Interviewer: An arginine on one of the target's loops lies between the antibody's heavy and light chains. It belongs to a Burkholderiales protein containing a peptidase S24/S26A/S26B/S26C domain.

The target sequence is MVFKHMEAVPMLNKYEGLNLPIVQACQNAANSVPVIDLKFAAKQFSNYQQADTFDHVVLPAHLHASEGYFVARVEGDSMNKRIPPGAWCLFHFNPQGTRNGKIVVVQHRRISDPELGGQYTIKRYKSEKHFGENGVVNSVIVLKPESTNDKHEAIVLSAEDADEMLVVAEFLTVI

The starting Fv is VH: EVQLVESGGGLIQPGGSLRLSCAASGLLVSKKYMHWVRQAPGKGLEWVSVLSDKGESNYADSVKGRFTISRNNSKNTLYLQMNSLRAEDTAIYYCAREKNFSFSSWGQGTLVTVSS VL: DIQMTQSPSSVSASVGDRVTITCRASQGIIVNLAWYQQKPGKAPQLLIYAASELESGVPPRFSGSGSGTDFTLTITSLQPEDFASYYCQQSFNTNRFTFGGGTKVEIK

Co-folded model of the target and the binder:
């Protein structure tokens, strides 16, 4: 008979700060949504995750689960005027309606954002008109930080750059 | 209009080398993520390699160390240098342009046959 | 590598049928999934990117759905030109894309 022993383990909490019930997808719990780890998009972490399921979280009673909703942690401070660093947030895949004015998760080859990794960023999406010489109006997309830390710069995407991006999700709220 | 035209395929013995070319128009290969994808006869698609706009590369494990992706910006041409060829490298090789993390444009392909 | 398991491997169908093809990722890939159509002797063509976004010029009878690990391509009314092979592809690992094994849609 093998005696099981426990060694002291560094404090690693996959769901630190998520003070809501965690359930398995197969339980079909009411008002639950998947929990997704956006930080570990790189291939070197793919072999450490359970392949076939996501854990789910039961939302607070004032929020209502819907198709395409998920919960993810946002680390870093680029949006800290709206999203506290380390906060767990509710998102919607494939956002509906206009994107202008919304906080979105964007993936783009030329974005390097250590807060999310994997060429993802979370920013306020703005479609802006820029008047060029002779009053010509051009539309560009500006991905704006909302941070008390002024090191964060807006990302300006030309029409060609906008064809190279992927809007993955819309931020709905902090939970 | 994006056009990609592969060339340089042919019959080669095992252990041999070939260089594939992909001449591009309607885009600059220096400013896009460019890929090679292959398809063995009667089989599915297999990703082979990527070259970034900054000249960084990665490879499928099956070809790593034997294949080298590169480009010549003045000729707007992507290359795949294939060394130490094996029978399992027999395939149609496609050049593909990435847009929105997907292959929006493909060449017609060039056939590489590796046999004794 | 992220493995993409595609099913069925083939399906026999008639013009007008609804066809559903599934693709399962070995780990969560959010919405980083594309679908391609390939006719015999031709290069693949992009149908859908980001799991559900139709590529320009793709007929609306094609649709994609899913997120996370389970994805579906649906053709709501097969046409003669739709008899082809279909492939899914993940782009979550942005430096190492992978394809599903393919699904051949054949005339019944």
């Amino acid at each position: 008979m093998v005696f099981k022993h426990m060694e002291a383990v560094p404090m690693l909490n996959k769901y630190e700060g998520l003070n809501l019930p965690i359930v398995q997808a197969c339980q079909n719990a009411a008002n639950s949504v998947p929990v997704i780890d956006l930080k570990f998009a790189a291939k070197q972490f793919s072999n450490y995750q359970q392949a076939d399921t996501f854990d789910h979280v039961v939302l607070p009673a004032h929020l209502h689960a819907s198709e395409g909703y998920f919960v993810a942690r946002v680390e870093g401070d680029s949006m800290n005027k709206r999203i506290p660093p380390g906060a767990w947030c509710l998102f919607h895949f494939n956002p509906q309606g206009t994107r202008n004015g919304k906080i979105v998760v964007v993936q783009h080859r030329r974005i390097s954002d250590p807060e999310l990794g994997g060429q993802y960023t979370i920013k306020r999406y703005k479609s802006e008109k820029h008047f060029g010489e002779n009053g010509v109006v051009n539309s560009v997309i500006v991905l704006k930080p909302e941070s008390t830390n002024d090191k964060h710069e807006a990302i300006v995407l030309s029409a060609e750059d906008a064809d190279e991006m992927l809007v993955v999700a819309e931020f709905l709220t902090v939970i | 209009e994006v056009q990609l035209v592969e060339s340089g395929g042919g019959l080669i013995q095992p252990g041999g080398s070939l260089r594939l070319s992909c001449a591009a128009s309607g885009l600059l290969v220096s400013k896009k993520y460019m890929h090679w994808v292959r398809q063995a006869p009667g089989k599915g698609l297999e990703w082979v390699s990527v070259l970034s706009d900054k000249g960084e590369s990665n490879y499928a494990d099956s070809v790593k160390g034997r294949f080298t992706i590169s480009r010549n910006n003045s000729k707007n041409t992507l290359y795949l240098q294939m060394n130490s060829l094996r029978a399992e490298d027999t395939a149609i090789y496609y050049c593909a342009r990435e847009k929105n993390f997907s292959f929006s444009s493909w060449g017609q392909g060039t056939l590489v046959t590796v046999s004794s | 590598d992220i493995q993409m398991t595609q099913s069925p491997s083939s399906v026999s169908a008639s013009v007008g049928d609804r066809v559903t093809i599934t693709c399962r990722a070995s780990q969560g890939i959010i919405v980083n999934l594309a679908w391609y159509q390939q006719k015999p002797g031709k290069a693949p063509q992009l149908l859908i990117y980001a799991a559900s976004e139709l590529e320009s010029g793709v007929p609306p009878r094609f649709s994609g759905s899913g997120s996370g690990t389970d994805f579906t391509l649906t053709i709501t009314s097969l046409q003669p030109e739709d008899f082809a092979s279909y492939y899914c592809q993940q782009s979550f690992n942005t430096n190492r894309f992978t394809f599903g094994g393919g699904t051949k849609v054949e005339i019944k």

How should I read the results?

Designer: Every structure and every effect on binding here is predicted by computation, not measured. Numbering runs sequentially along each chain, so that arginine is target R109. Each candidate is compared with the reference, the best design so far.

Interviewer: What does heavy F101S, in CDR-H3, do?

Designer: It ranks worse. The phenylalanine rests against target Q107, H108, R109 and L166, while serine yields no reliable pose. A small polar group probably cannot cover that surface.

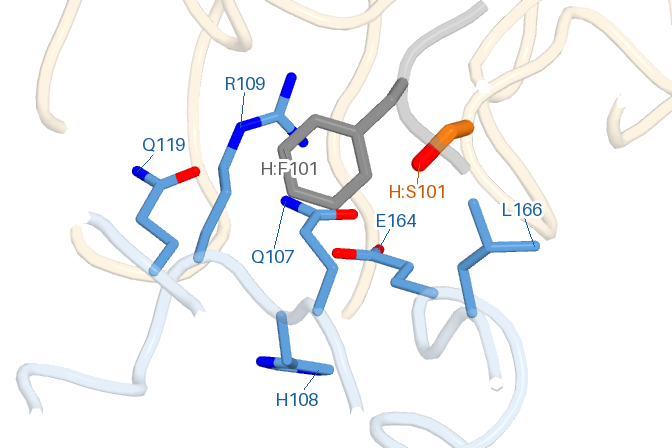
Heavy F101S near target Q107, H108, R109 and L166, with the old side chain gray, the new one orange and target residues blue. Here and below, any dashes link polar atoms that lie close in one sampled model; the description keeps to bonds found in a majority of the models.

Interviewer: And next door, heavy N100A?

Designer: Predicted affinity rises sharply, and this becomes the reference. Asparagine hydrogen-bonds to the backbone of target D163 and M165; alanine simply nestles against E164. Elsewhere, the light A50 backbone gains a hydrogen bond to target N94. Perhaps the asparagine's bonds do not repay the cost of shedding its water, or the smaller residue lets the loop settle closer.

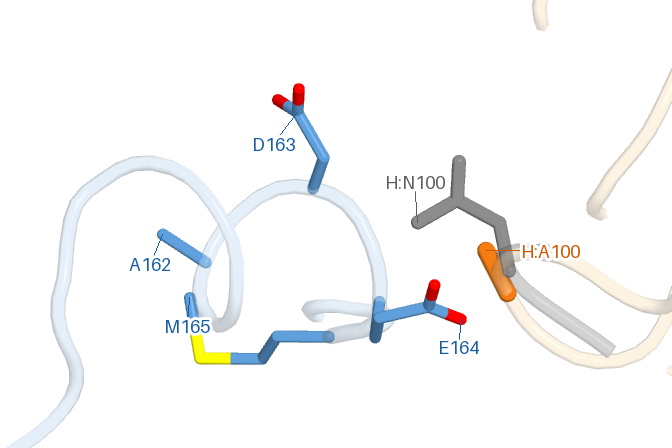
Heavy N100A beside target D163, E164 and M165.

Interviewer: What about light T94P, in CDR-L3?

Designer: It ranks about level, so threonine stays. The hydrogen bond to target R109 comes from the backbone, and proline preserves it. Light A50 and S52 lose their bonds to target N94 at no evident cost.

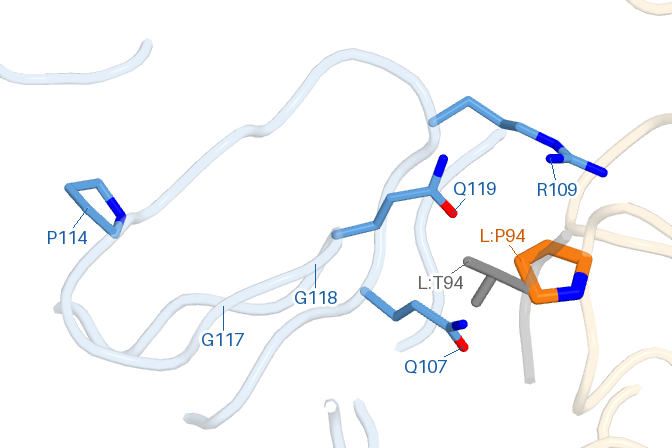
Light T94P near target R109 and Q119.

Interviewer: How does light V31Y fare in CDR-L1?

Designer: The modelled interaction is essentially unchanged, and valine remains. Valine touches target F93 and V168, whereas tyrosine touches F93 and N94. The pose shifts and light S67 leaves F93, so the ring seems to trade contacts without net benefit.

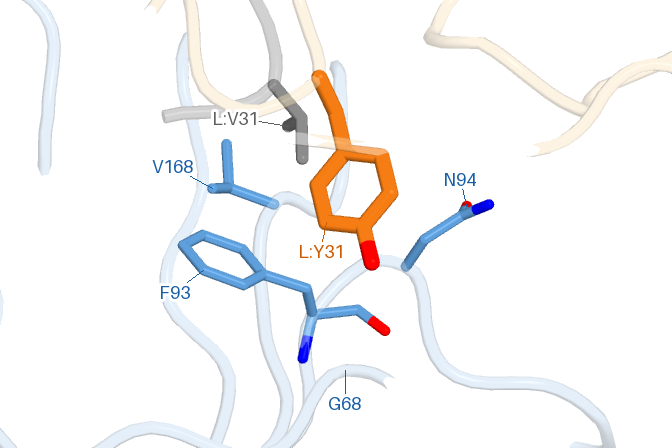
Light V31Y with target F93, N94 and V168.

Interviewer: What happens with heavy Y33L, in CDR-H1?

Designer: It is a far poorer predicted binder. Tyrosine lies against target R109. Leucine touches both R109 and E164, but the pose moves: heavy K32 loses its salt bridges to target E160 and E164, heavy R97 loses E164, and both turn to D163. Heavy D53 also comes close to the like-charged E164. I infer that the aromatic ring holds these charges in register.

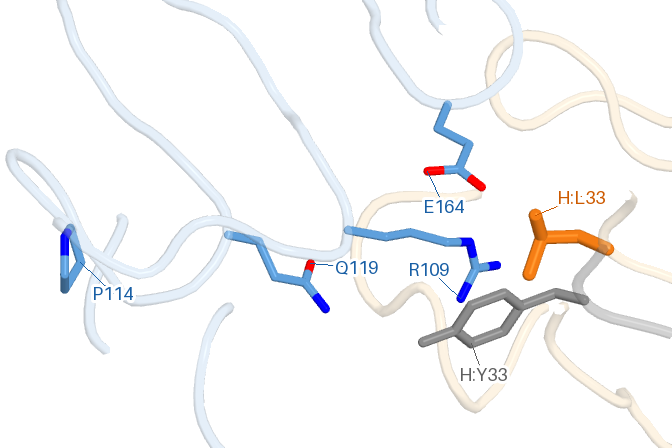
Heavy Y33L near target R109 and E164.

Interviewer: And light T94H?

Designer: It scores below the reference. Histidine keeps the backbone bond to target R109 and adds contact with Q119. The light chain's bonds to target N94 disappear, but proline loses those without penalty, so the contacts don't explain the drop.

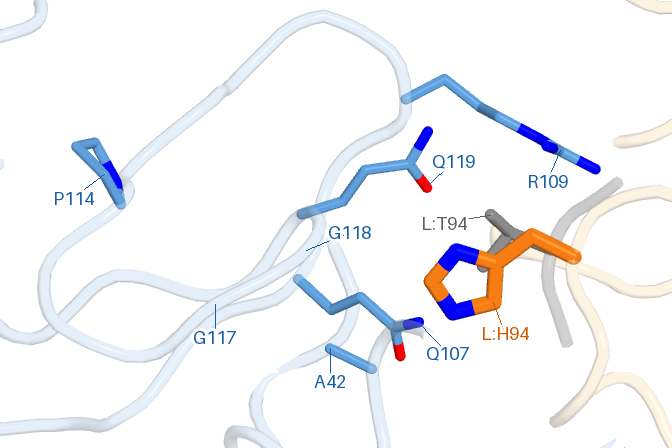
Light T94H beside target R109 and Q119.

Interviewer: What does light Y49N do in the framework?

Designer: Predicted affinity holds steady, and tyrosine is retained. Either side chain only grazes target L166, so this ring probably contributes little. The light A50 bond to target N94 is lost again.

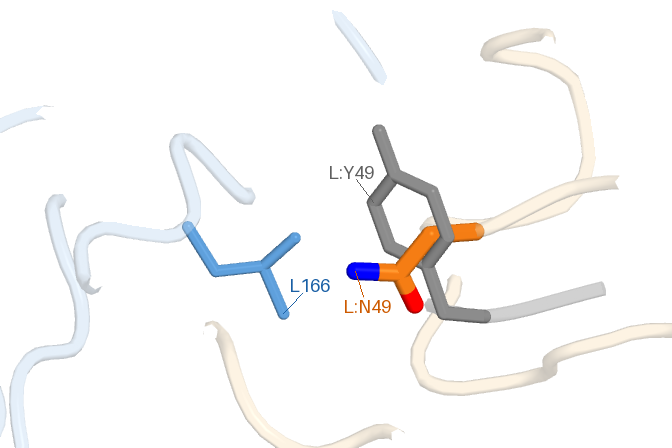
Light Y49N next to target L166.

Interviewer: How does heavy F101S do with heavy A100 in place?

Designer: It ranks far worse. Without the ring against target Q107, H108, R109 and L166, there is again no dependable pose. The neighbouring alanine evidently cannot compensate.

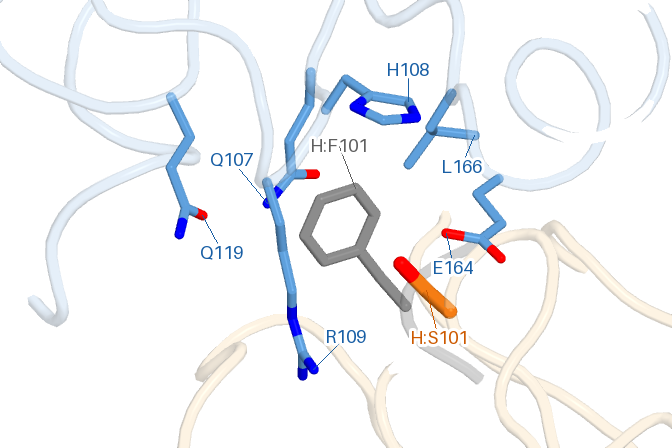
Heavy F101S with target Q107, H108, R109 and L166.

Interviewer: What about heavy E98W, also in CDR-H3?

Designer: The modelled interaction gets much weaker. Glutamate forms a salt bridge with target R109, and the tryptophan variant cannot be placed with confidence. Tryptophan can stack on arginine in general, but here it removes the countercharge and adds bulk, and either could be responsible.

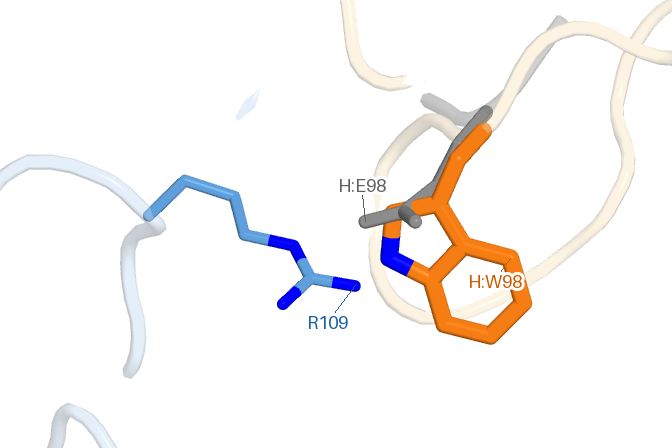
Heavy E98W laid onto the earlier design's pose, with target R109.

Interviewer: And heavy F101W?

Designer: Predicted affinity falls. Tryptophan keeps the phenylalanine's contacts with target Q107, H108, R109 and L166, and reaches Q119 too. An aromatic ring appears to preserve the pose, but the larger one may fit less comfortably.

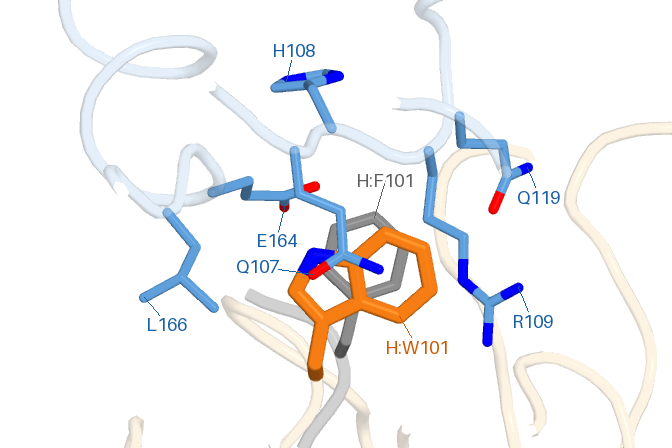
Heavy F101W among target Q107, H108, R109, Q119 and L166.

Interviewer: How about light S52L, in CDR-L2?

Designer: It scores about even with the reference, which stands. Serine's hydrogen bond to target N94 gives way to plain contact between leucine and N94, suggesting that the bond is dispensable.

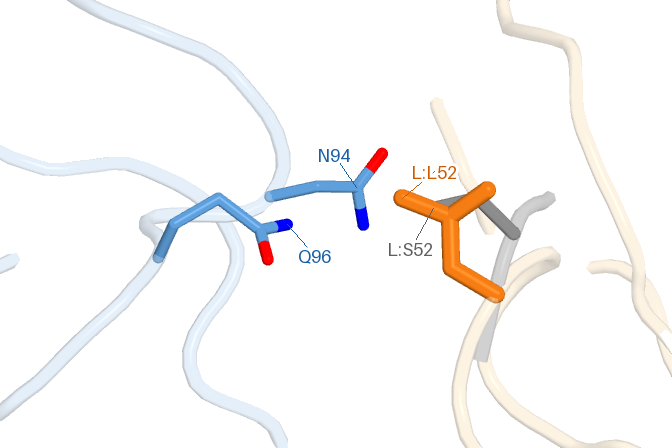
Light S52L near target N94 and Q96.

Interviewer: What comes of light F92W, in CDR-L3?

Designer: It is neither a better nor a poorer predicted binder, so it isn't kept. In the reference, phenylalanine meets target F45; tryptophan meets A41 in a shifted pose, and light A50 and S52 lose their bonds to target N94. This patch seems to accept either ring.

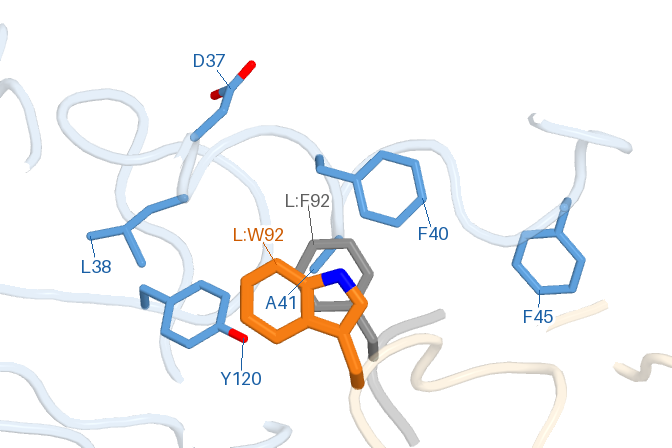
Light F92W near target A41 and F45.

Interviewer: And light I30M, in CDR-L1?

Designer: It ranks better and becomes the reference, joining heavy A100. Both side chains sit against target I36, L38 and F93, so the partners alone don't explain the gain. Methionine is unbranched and flexible, and may mould to this hydrophobic patch more closely.

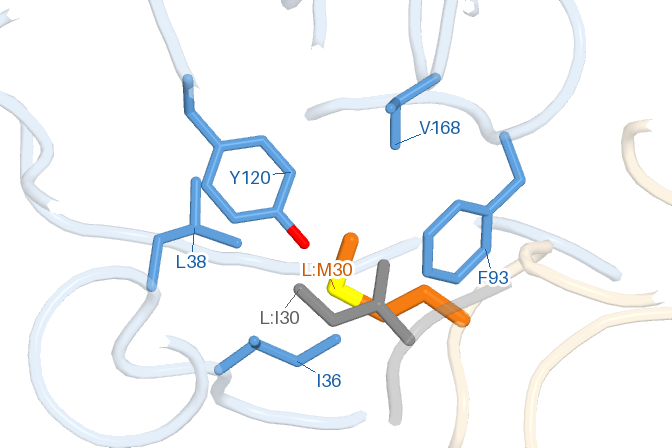
Light I30M against target I36, L38 and F93.

Interviewer: What does heavy F101I do?

Designer: It scores far below the reference. The phenylalanine's fit against target Q107, H108, R109 and L166 gives way to an uncertain pose. Taken with serine and tryptophan, this suggests that hydrophobicity is insufficient and that a flat ring of the right size matters.

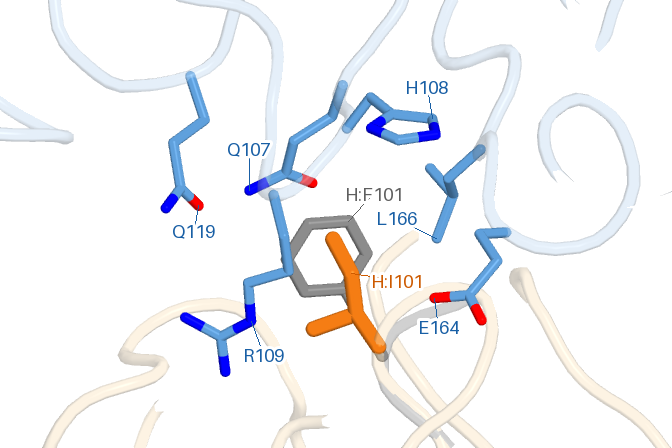
Heavy F101I laid onto the earlier design's pose, with target Q107, H108, R109 and L166.

Interviewer: What about light F97Y, in CDR-L3?

Designer: The ranking hardly moves, and phenylalanine stays. It only brushes target R109, whereas tyrosine hydrogen-bonds to it, and the heavy A100 backbone gains a bond to target E164. Such bonds may merely replace ones made with water.

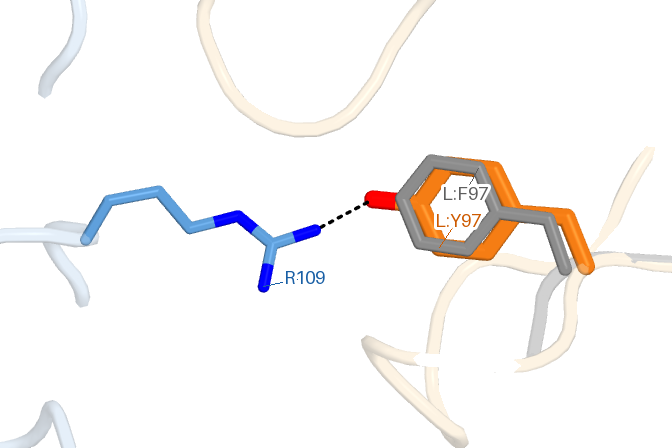
Light F97Y beside target R109.

Interviewer: And heavy K32Y, in CDR-H1?

Designer: Predicted affinity is about the same, so lysine remains. Its salt bridges to target E160 and E164 become a tyrosine hydrogen bond to E160 and contact with E164. Heavy R97 loses its bridge to E164, but heavy K31 gains one to E160, which may compensate.

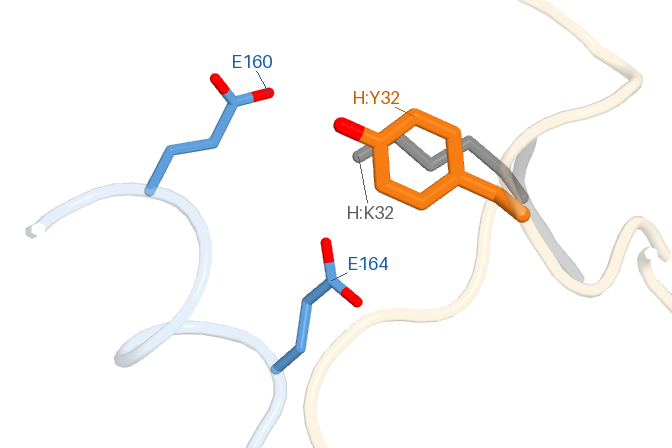
Heavy K32Y with target E160 and E164.

Interviewer: Which design comes out best overall?

Designer: The one carrying heavy N100A and light I30M. It ranks far better than the start, with a confidently predicted interface.

Its sequence is VH: EVQLVESGGGLIQPGGSLRLSCAASGLLVSKKYMHWVRQAPGKGLEWVSVLSDKGESNYADSVKGRFTISRNNSKNTLYLQMNSLRAEDTAIYYCAREKAFSFSSWGQGTLVTVSS VL: DIQMTQSPSSVSASVGDRVTITCRASQGIMVNLAWYQQKPGKAPQLLIYAASELESGVPPRFSGSGSGTDFTLTITSLQPEDFASYYCQQSFNTNRFTFGGGTKVEIK

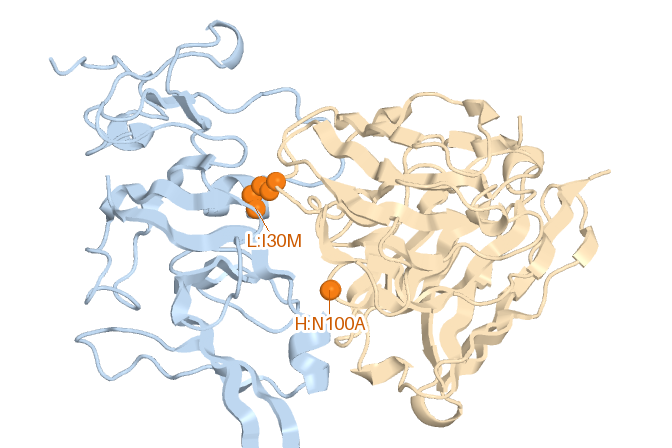
The whole final complex, with the target pale blue, the binder pale orange and the side chains that differ from the start as orange spheres.

Interviewer: So what does this target want from a binder?

Designer: The predictions favor a close fit around target R109: glutamate at heavy 98 for the salt bridge, tyrosine at heavy 33 alongside, and phenylalanine at heavy 101, which also covers target Q107, H108 and L166. They favor small alanine over asparagine at heavy 100, beside target E164, and flexible methionine at light 30, on the hydrophobic patch of target I36, L38 and F93. Heavy K32 and R97 complement the acidic target E160 and E164, though tyrosine can stand in for the lysine.

Light 31, 49, 52, 92 and 97 tolerate the substitutions tried, and extra contacts alone don't promise higher predicted affinity. The substitutions to avoid are serine, isoleucine or tryptophan at heavy 101, tryptophan at heavy 98, leucine at heavy 33 and histidine at light 94.